The target is a MmcQ/YjbR family DNA-binding protein from Propionibacteriales, possibly one domain of a longer chain.

Target: MSDSAPSTTELIMDLLARVRRICHSLPEVTERGDDTIAFSVHGRGFAVFWPDWFSDPRPSVWCKAPPGVQEELIEADPERFFRPAWHSRFGWIGVRLEPPPAPDDWSELTAMLETAYRLVAPKKLTRQPPPRE

Starting nanobody, numbered sequentially along the chain like the target: QVQLQESGGGLVQAGGSLRLSCTYSGQTFTILNLGWFRQAPGKERETVATIRTSDGSTQYADAVKGRFTISRDNAKDTVYLEMNSLKPEDTAVYYCASVATDSSDIFFRNWGQGTQVTVSS

A model of the two together, with the target as the first chain:
Amino acid sequence: MSDSAPSTTELIMDLLARVRRICHSLPEVTERGDDTIAFSVHGRGFAVFWPDWFSDPRPSVWCKAPPGVQEELIEADPERFFRPAWHSRFGWIGVRLEPPPAPDDWSELTAMLETAYRLVAPKKLTRQPPPRE
Amino acid sequence: QVQLQESGGGLVQAGGSLRLSCTYSGQTFTILNLGWFRQAPGKERETVATIRTSDGSTQYADAVKGRFTISRDNAKDTVYLEMNSLKPEDTAVYYCASVATDSSDIFFRNWGQGTQVTVSS
Repeated sequence: MSDSAPSTTELIMDLLARVRRICHSLPEVTERGDDTIAFSVHGRGFAVFWPDWFSDPRPSVWCKAPPGVQEELIEADPERFFRPAWHSRFGWIGVRLEPPPAPDDWSELTAMLETAYRLVAPKKLTRQPPPRE
Repeated sequence: QVQLQESGGGLVQAGGSLRLSCTYSGQTFTILNLGWFRQAPGKERETVATIRTSDGSTQYADAVKGRFTISRDNAKDTVYLEMNSLKPEDTAVYYCASVATDSSDIFFRNWGQGTQVTVSS
């Protein structure tokens, strides 16, 4: 009998399950798609999971970010962060999920997805953030 | 959703040429990327050529560079694959695919049902 490492499909499904858990922890998030999964709130998209990008077999997440933040992230870690292949709106950031994120990287992605959600969600769903000291 | 329909497949002799067409339709979607992929029996689906709609930039698999050309006709909502100098190893089902978004920044990828290309010696 054989034990084997997870297949590529199993790894992608695990990554998607984690992204889903994060996104659906936020109020009134919905998703659409088959092989790519778009996440939205009240019909406004804030993130999308890619199992691959056409000729790039690496899974990724694209999400909305405040202006200037995408440039900072790409500069700090261009192996993980990238500008999505096409997007006329500034502020979207791509996050590579290969190799699979470490726990601290998942915490960072969680914060990024929460920020993306807050940029598009109706104010009544986002409660004001605590004032900065 | 974006609907995709391929056409133009068929049987062609080695060294011949063939032009595939893919028409796309849907409600008010913005197409971001279009591409042609192929899958031979027993093999994984592979990228053949892609075109980005924002600037027209293209990418090609090494195996088809110099022989295949992807192009787009915006007026007809159609992407083409011009295939020249065809070889038996180009035999496959060819699929068109798109990535699209709507005015609400919801992204989705759609695939056509495929068209058979058979290259005989």

The complexes described here are computer models, and each verdict on binding is calculated from those models rather than measured in a laboratory.

The first variant is Asn33Leu + Val99Ala + Phe108Met, with position 33 in CDR1 and the other two in CDR3. It outperforms the starting design in silico, so all three edits are carried forward as the running best. At 33, both the old and the new side chain rest against the target's Trp53 and Phe54, but leucine meets those rings with a greasy surface where asparagine offered a polar one, which probably suits them better. Ala99 keeps the contacts with Trp53 and Phe54 that Val99 had and gives up the one with Trp50. Phe108 only grazed the target's Thr36, whereas Met108 lies against Arg32 and Ala38. The three edits arrive together, so none can be credited alone.

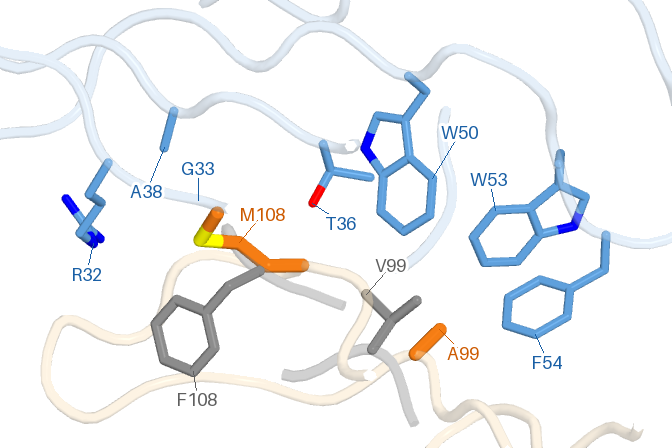
Val99Ala and Phe108Met, with the old side chains in gray, the new ones in orange and the target's residues, including Arg32, Ala38, Trp53 and Phe54, in blue. These views use one predicted model apiece and draw its polar contacts as dashes; the text counts only contacts that most of the models share.

The next variant is Leu32Ile + Asp102Ser + Ile106Phe, one edit in CDR1 and two in CDR3. It is predicted to diminish binding by a wide margin, and the running best stands. Asp102 had formed a salt bridge with the target's Arg32, which Ser102 merely brushes. Ile32 touches the target's Trp86 instead of Trp53. Phe106 keeps Ile106's contacts with Gly45 and Trp92 and adds Ala38 and Val48, so contact at that position grows even as the prediction falls. The larger ring may fit poorly at 106, but the variant cannot separate that from the other two edits.

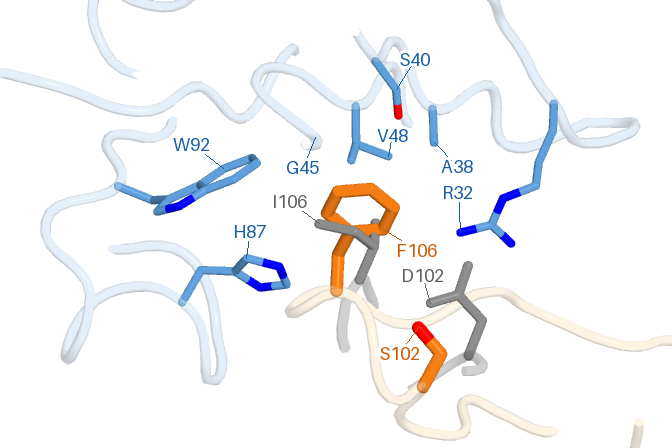
Ile106Phe and Asp102Ser near the target's Arg32, Ala38, Gly45, Val48 and Trp92.

Asp105Thr + Phe107His follows, both in CDR3. This variant underperforms the running best in silico, by a plain margin rather than a huge one, and is set aside. Phe107 sat among the target's Trp50, Trp53, Trp62, Trp86 and His87, and its backbone hydrogen-bonded to His87. His107 keeps only Trp86 and His87, with a hydrogen bond to the latter. A smaller, more polar ring probably fills this aromatic pocket less well. Position 105 changes little: aspartate grazed Trp86 and His87, and threonine grazes His87 and Trp92.

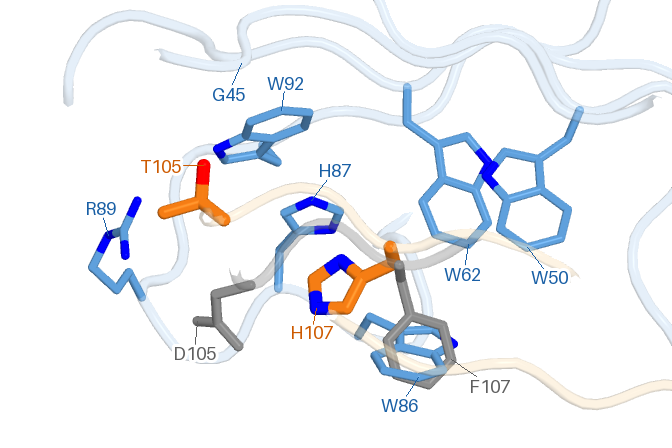
Phe107His and Asp105Thr beside the target's Trp50, Trp62, Trp86, His87 and Trp92.

In Gln59Asn + Phe107Ile + Arg109Asp, the first edit is in CDR2 and the others are in CDR3. The variant is predicted to impair binding severely, and the running best is unchanged. The model no longer places the binder reliably on the target, so there are no new contacts to compare. What is at stake is clear from the old ones: Gln59 hydrogen-bonded to the target's Ser55, Phe107 filled the aromatic pocket, and Arg109 formed salt bridges with the target's Asp35 and Asp52. Asp109 would set a negative charge against those two acids, a likely source of repulsion.

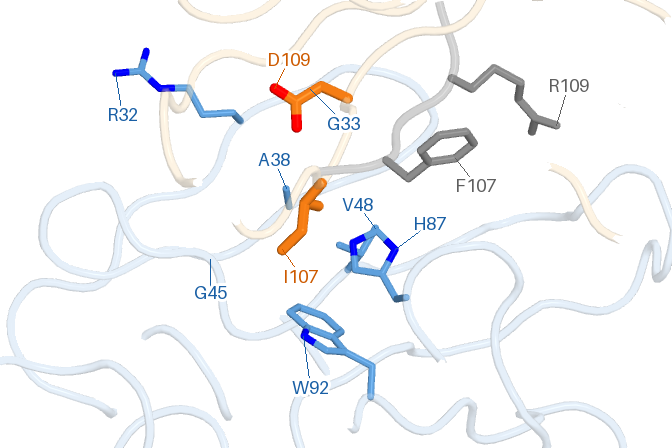
Phe107Ile and Arg109Asp, with the target's Arg32, Ala38, Val48, His87 and Trp92 among the residues drawn.

Ala97Gly + Asp105Glu + Arg109Gln puts three edits in CDR3. Predicted binding drops sharply, and the variant is not kept. Again the modelled placement is too uncertain to read. Ala97 and Asp105 had only light contact with the target, while Arg109 held the two salt bridges, hydrogen-bonded to the backbone of the target's Thr36, and lay against Thr36, Trp50 and Phe54. Glutamine is polar but uncharged, so it cannot replace the salt bridges, which may account for much of the loss.

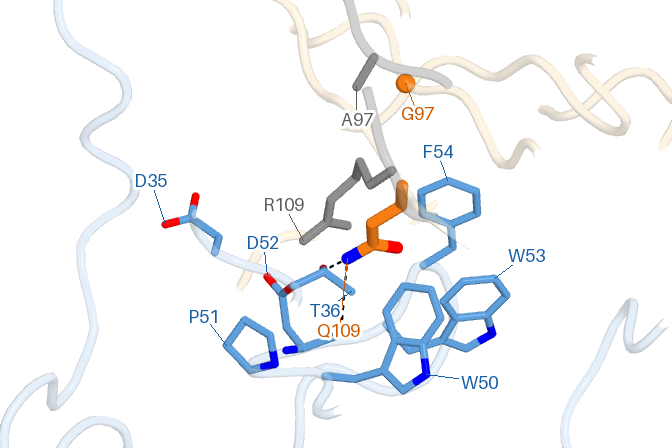
Arg109Gln and Ala97Gly near the target's Asp35, Thr36, Trp50, Asp52 and Phe54.

Thr50Leu + Thr101Arg + Ile106Tyr changes one CDR2 residue and two in CDR3. It underperforms in silico by a wide margin, leaving the running best in place. Leu50 stays against the target's Phe54, as Thr50 did. Arg101 loses the contact that Thr101 made with Trp86 and finds no steady replacement. Tyr106 looks richer than Ile106 on paper, reaching Ala38, Gly45, Val48, His87 and Trp92 and hydrogen-bonding to Arg32. Those gains do not explain the fall; the bulk of tyrosine at 106 is one possible cause.

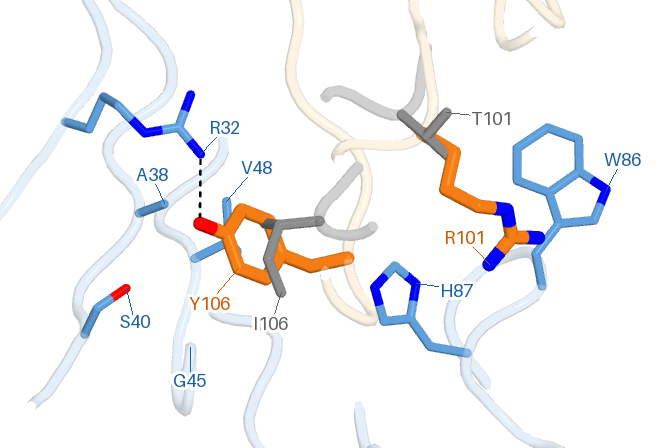
Ile106Tyr and Thr101Arg near the target's Arg32, Ala38, Gly45, Val48, Trp86 and His87.

Ile106Phe + Phe107Trp + Met108Phe rewrites three neighboring CDR3 positions. The variant is predicted to diminish binding heavily and is dropped. No dependable placement on the target survives. Before the change, Ile106 touched the target's Gly45 and Trp92, Phe107 occupied the aromatic pocket, and Met108 lay against Arg32 and Ala38. Three large aromatic side chains in a row may simply be too bulky for this stretch, though the variant does not show which one matters most.

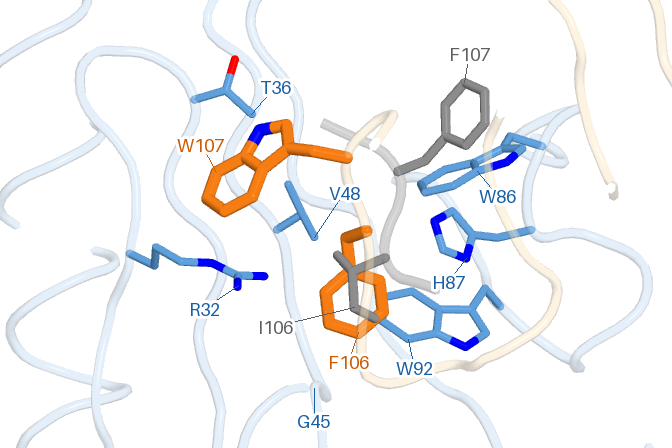
Phe107Trp and Ile106Phe around the target's Arg32, Gly45, Val48, Trp86, His87 and Trp92.

With Phe107Trp + Arg109Val, also in CDR3, predicted binding is again far below that of the running best, which remains as it was. The modelled pose is unreliable here too. Tryptophan keeps aromatic character at 107 but is larger than phenylalanine. Valine at 109 has no charge to offer the target's Asp35 and Asp52, and that is the plainer likely cause, although the two edits are not tested apart.

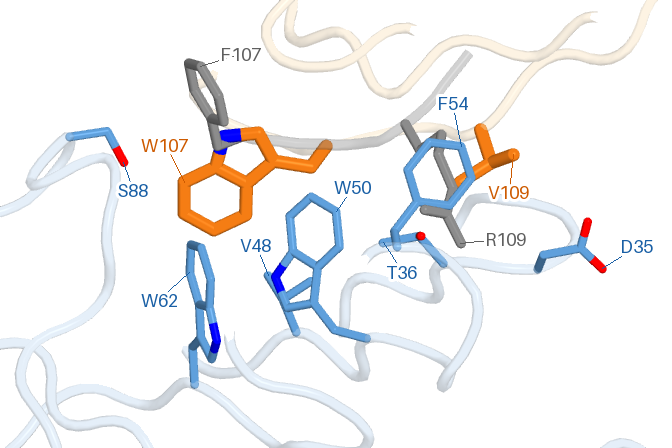
Phe107Trp and Arg109Val near the target's Asp35, Thr36, Val48, Trp50, Phe54 and Trp62.

Gln59Gly + Arg109Leu pairs a CDR2 edit with one in CDR3. It is predicted to impair binding by a large margin and is not adopted. The model loses a trustworthy placement once more. Glycine has no side chain to continue Gln59's hydrogen bond to the target's Ser55. Leu109 could still offer greasy contact to Trp50 and Phe54, but not the charge that met Asp35 and Asp52, and an uncharged side chain beside two acids is probably a poor exchange.

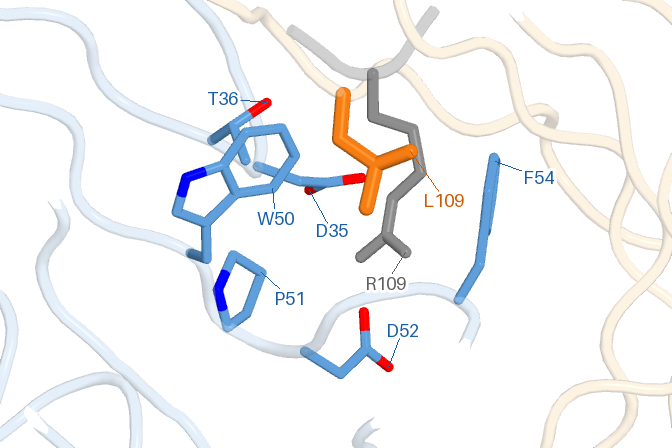
Arg109Leu near the target's Asp35, Thr36, Trp50, Asp52 and Phe54.

Ser98Ile + Asp102Asn makes two CDR3 edits. This variant outperforms the running best in silico, so it takes over that role and both edits are carried forward. Ile98, like Ser98, only skims the target's Phe54. Asn102 gives up the salt bridge with Arg32 and comes just within reach of Arg89, which suggests that the charge at 102 is dispensable. Elsewhere, Ala97 now meets Phe54, Ala99 meets Trp50, and the backbones of Ser104 and the target's Gly45 hydrogen-bond. Ile106 loses Trp92, Met108 loses Arg32, and Phe107's backbone loses its bond to His87. This mixed balance does not fully explain the gain.

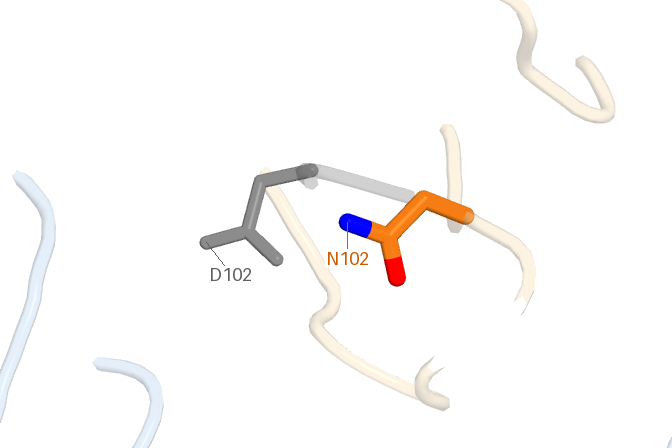
Asp102Asn, with the old binder laid onto the new pose and no target residue close enough to be drawn.

Thr30His + Gly35Asp changes two CDR1 positions. Predicted binding falls far below the new running best, which stays. His30 lightly meets the target's Trp86, but the binder's Asp35 has no steady contact, where Gly35 had grazed Phe54. Around it, Phe37 loses its contact with Phe54, Thr47 its hydrogen bond to the Phe54 backbone, and Gln59 its hydrogen bond to Ser55. Arg52, Ser57 and Gln59 move against Phe54 instead. Introducing a charged side chain in place of glycine may disturb this region, though His30 changes at the same time.

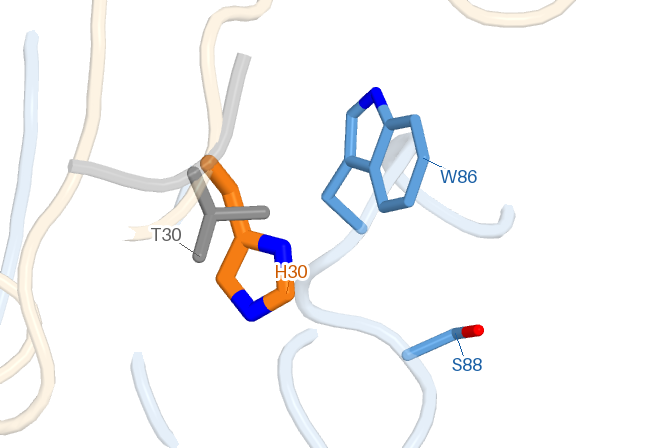
Thr30His near the target's Trp86 and Ser88.

Leu33Val + Ser104Phe combines a CDR1 edit with one in CDR3. The variant performs about level with the running best in silico, and the running best is retained. Val33 keeps the contacts with the target's Trp53 and Phe54. Phe104 keeps the hydrogen bonding between its backbone and that of Gly45, an interaction that need not depend on the side chain, which fits the flat result.

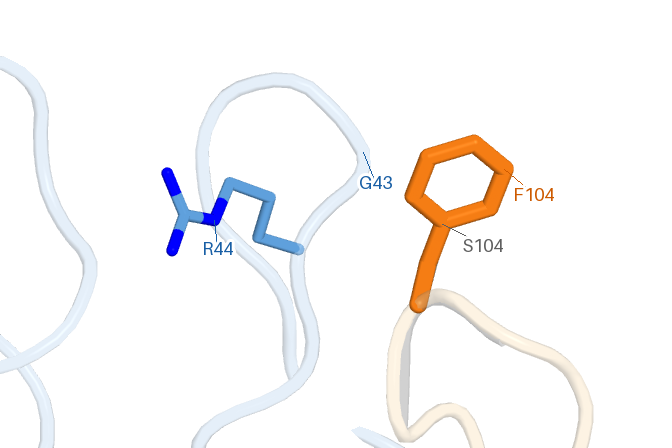
Ser104Phe near the target's Gly43 and Arg44.

Leu32Val + Asp105Asn + Arg109Ile spans CDR1 and CDR3. It is predicted to diminish binding greatly, so nothing is carried over. The pose can no longer be trusted. In the running best, Leu32 touches the target's Trp53 and Trp86, Asp105 forms a salt bridge with Arg89, and Arg109 pairs with Asp35 and Asp52. Asn105 and Ile109 are both uncharged, so losing these charge pairings is a reasonable explanation, with the share of each edit unknown.

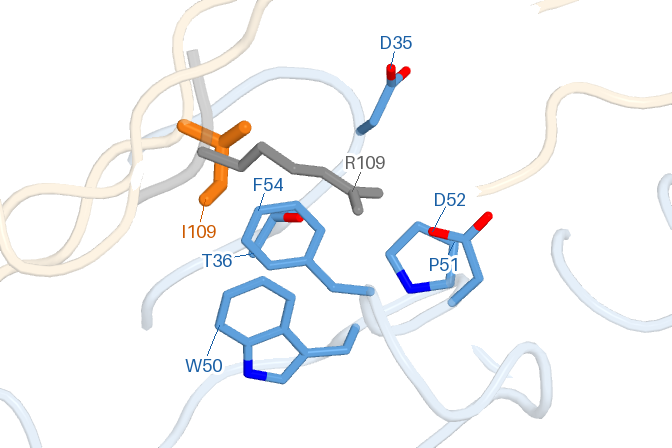
Arg109Ile near the target's Asp35, Thr36, Trp50, Asp52 and Phe54.

Thr30Ser + Leu33Asp + Ala100Arg places two edits in CDR1 and one in CDR3. This variant underperforms by a wide margin in silico, and the running best holds. The binder shifts on the target. Neither residue 30 nor residue 100 has steady contact before or after, but Asp33 loses Leu33's hold on the target's Trp53 and Phe54, and Ala99 loses Trp50. A charged side chain is probably a poor match for that aromatic pair.

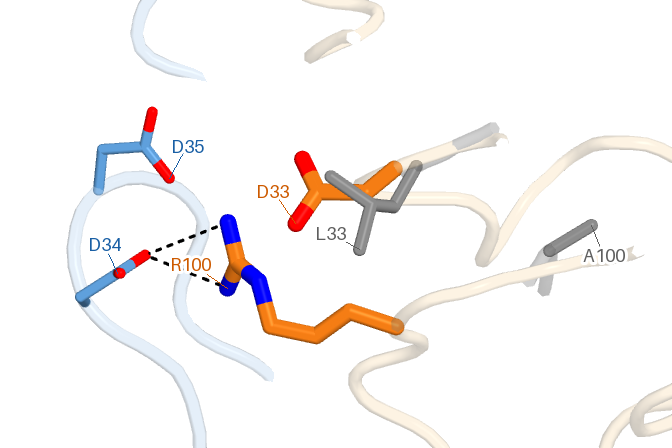
Leu33Asp and Ala100Arg, with the old binder laid onto the new pose and the target's Asp34 and Asp35 drawn.

Leu32Tyr + Leu33Asp + Arg109Tyr again spans CDR1 and CDR3. Predicted binding is much weaker than for the running best, and the edits are rejected. No reliable placement remains. The variant gives up Leu33's greasy contact and Arg109's positive charge together; tyrosine can offer an aromatic ring to Trp50 and Phe54, but cannot form salt bridges with Asp35 and Asp52, a likely part of the problem.

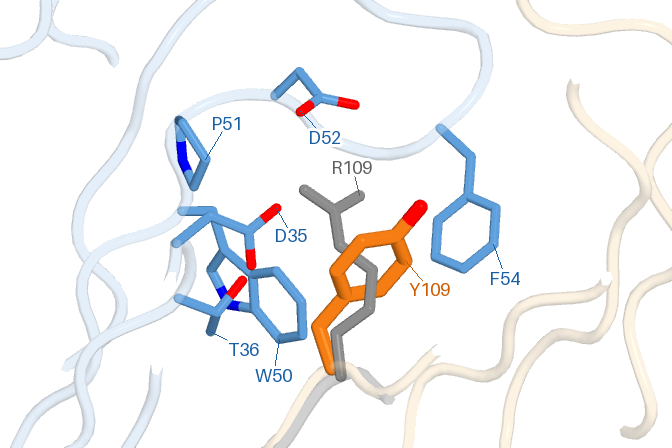
Arg109Tyr, laid onto the earlier design's pose, near the target's Asp35, Thr36, Trp50, Asp52 and Phe54.

The overall best is therefore the starting nanobody with Asn33Leu + Ser98Ile + Val99Ala + Asp102Asn + Phe108Met. It is predicted to bind far better than the start, with moderate confidence in its modelled interface.

Final design: QVQLQESGGGLVQAGGSLRLSCTYSGQTFTILLLGWFRQAPGKERETVATIRTSDGSTQYADAVKGRFTISRDNAKDTVYLEMNSLKPEDTAVYYCAIAATNSSDIFMRNWGQGTQVTVSS

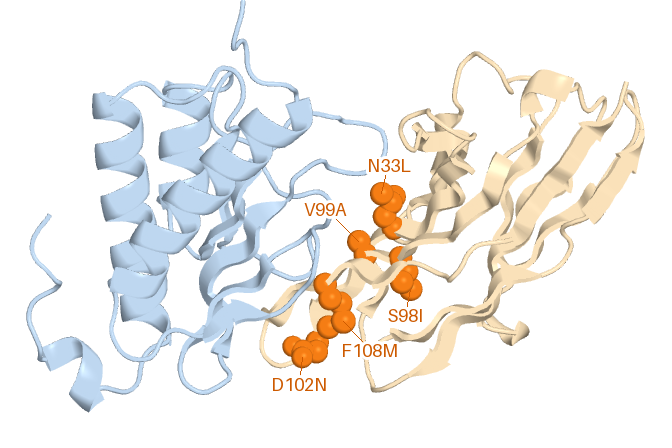
The whole final complex, with the target in pale blue, the binder in pale orange and the side chains that differ from the start as orange spheres.

The predictions favor a binder that brings greasy and aromatic side chains to the target's tryptophans and Phe54, and a positive charge to its Asp35 and Asp52. Position 109 gives the most consistent signal: arginine supplies that charge, and every variant replacing it, whether with an acidic, neutral polar, aliphatic or aromatic residue, fares far worse, though always alongside other edits. Position 107 favors phenylalanine among Val48, Trp62, Trp86 and Trp92; histidine, isoleucine and tryptophan all appear in losing variants. Position 33 wants a greasy side chain against Trp53 and Phe54: leucine and valine look interchangeable, while aspartate is best avoided. Isoleucine is the safer choice at 106, since phenylalanine and tyrosine add contacts without a predicted benefit.

Other lessons are softer. Leu32 and Gln59 make useful-looking contacts, and their replacements appear only in losing groups, so keeping them is prudent rather than proven. The same holds for Asp105, which pairs with Arg89 in the final model. At 102 a negative charge seems unnecessary, and at 104 the backbone appears to matter more than the side chain. Ala99, Met108 and Ile98 belong to winning combinations, but their separate contributions remain unknown.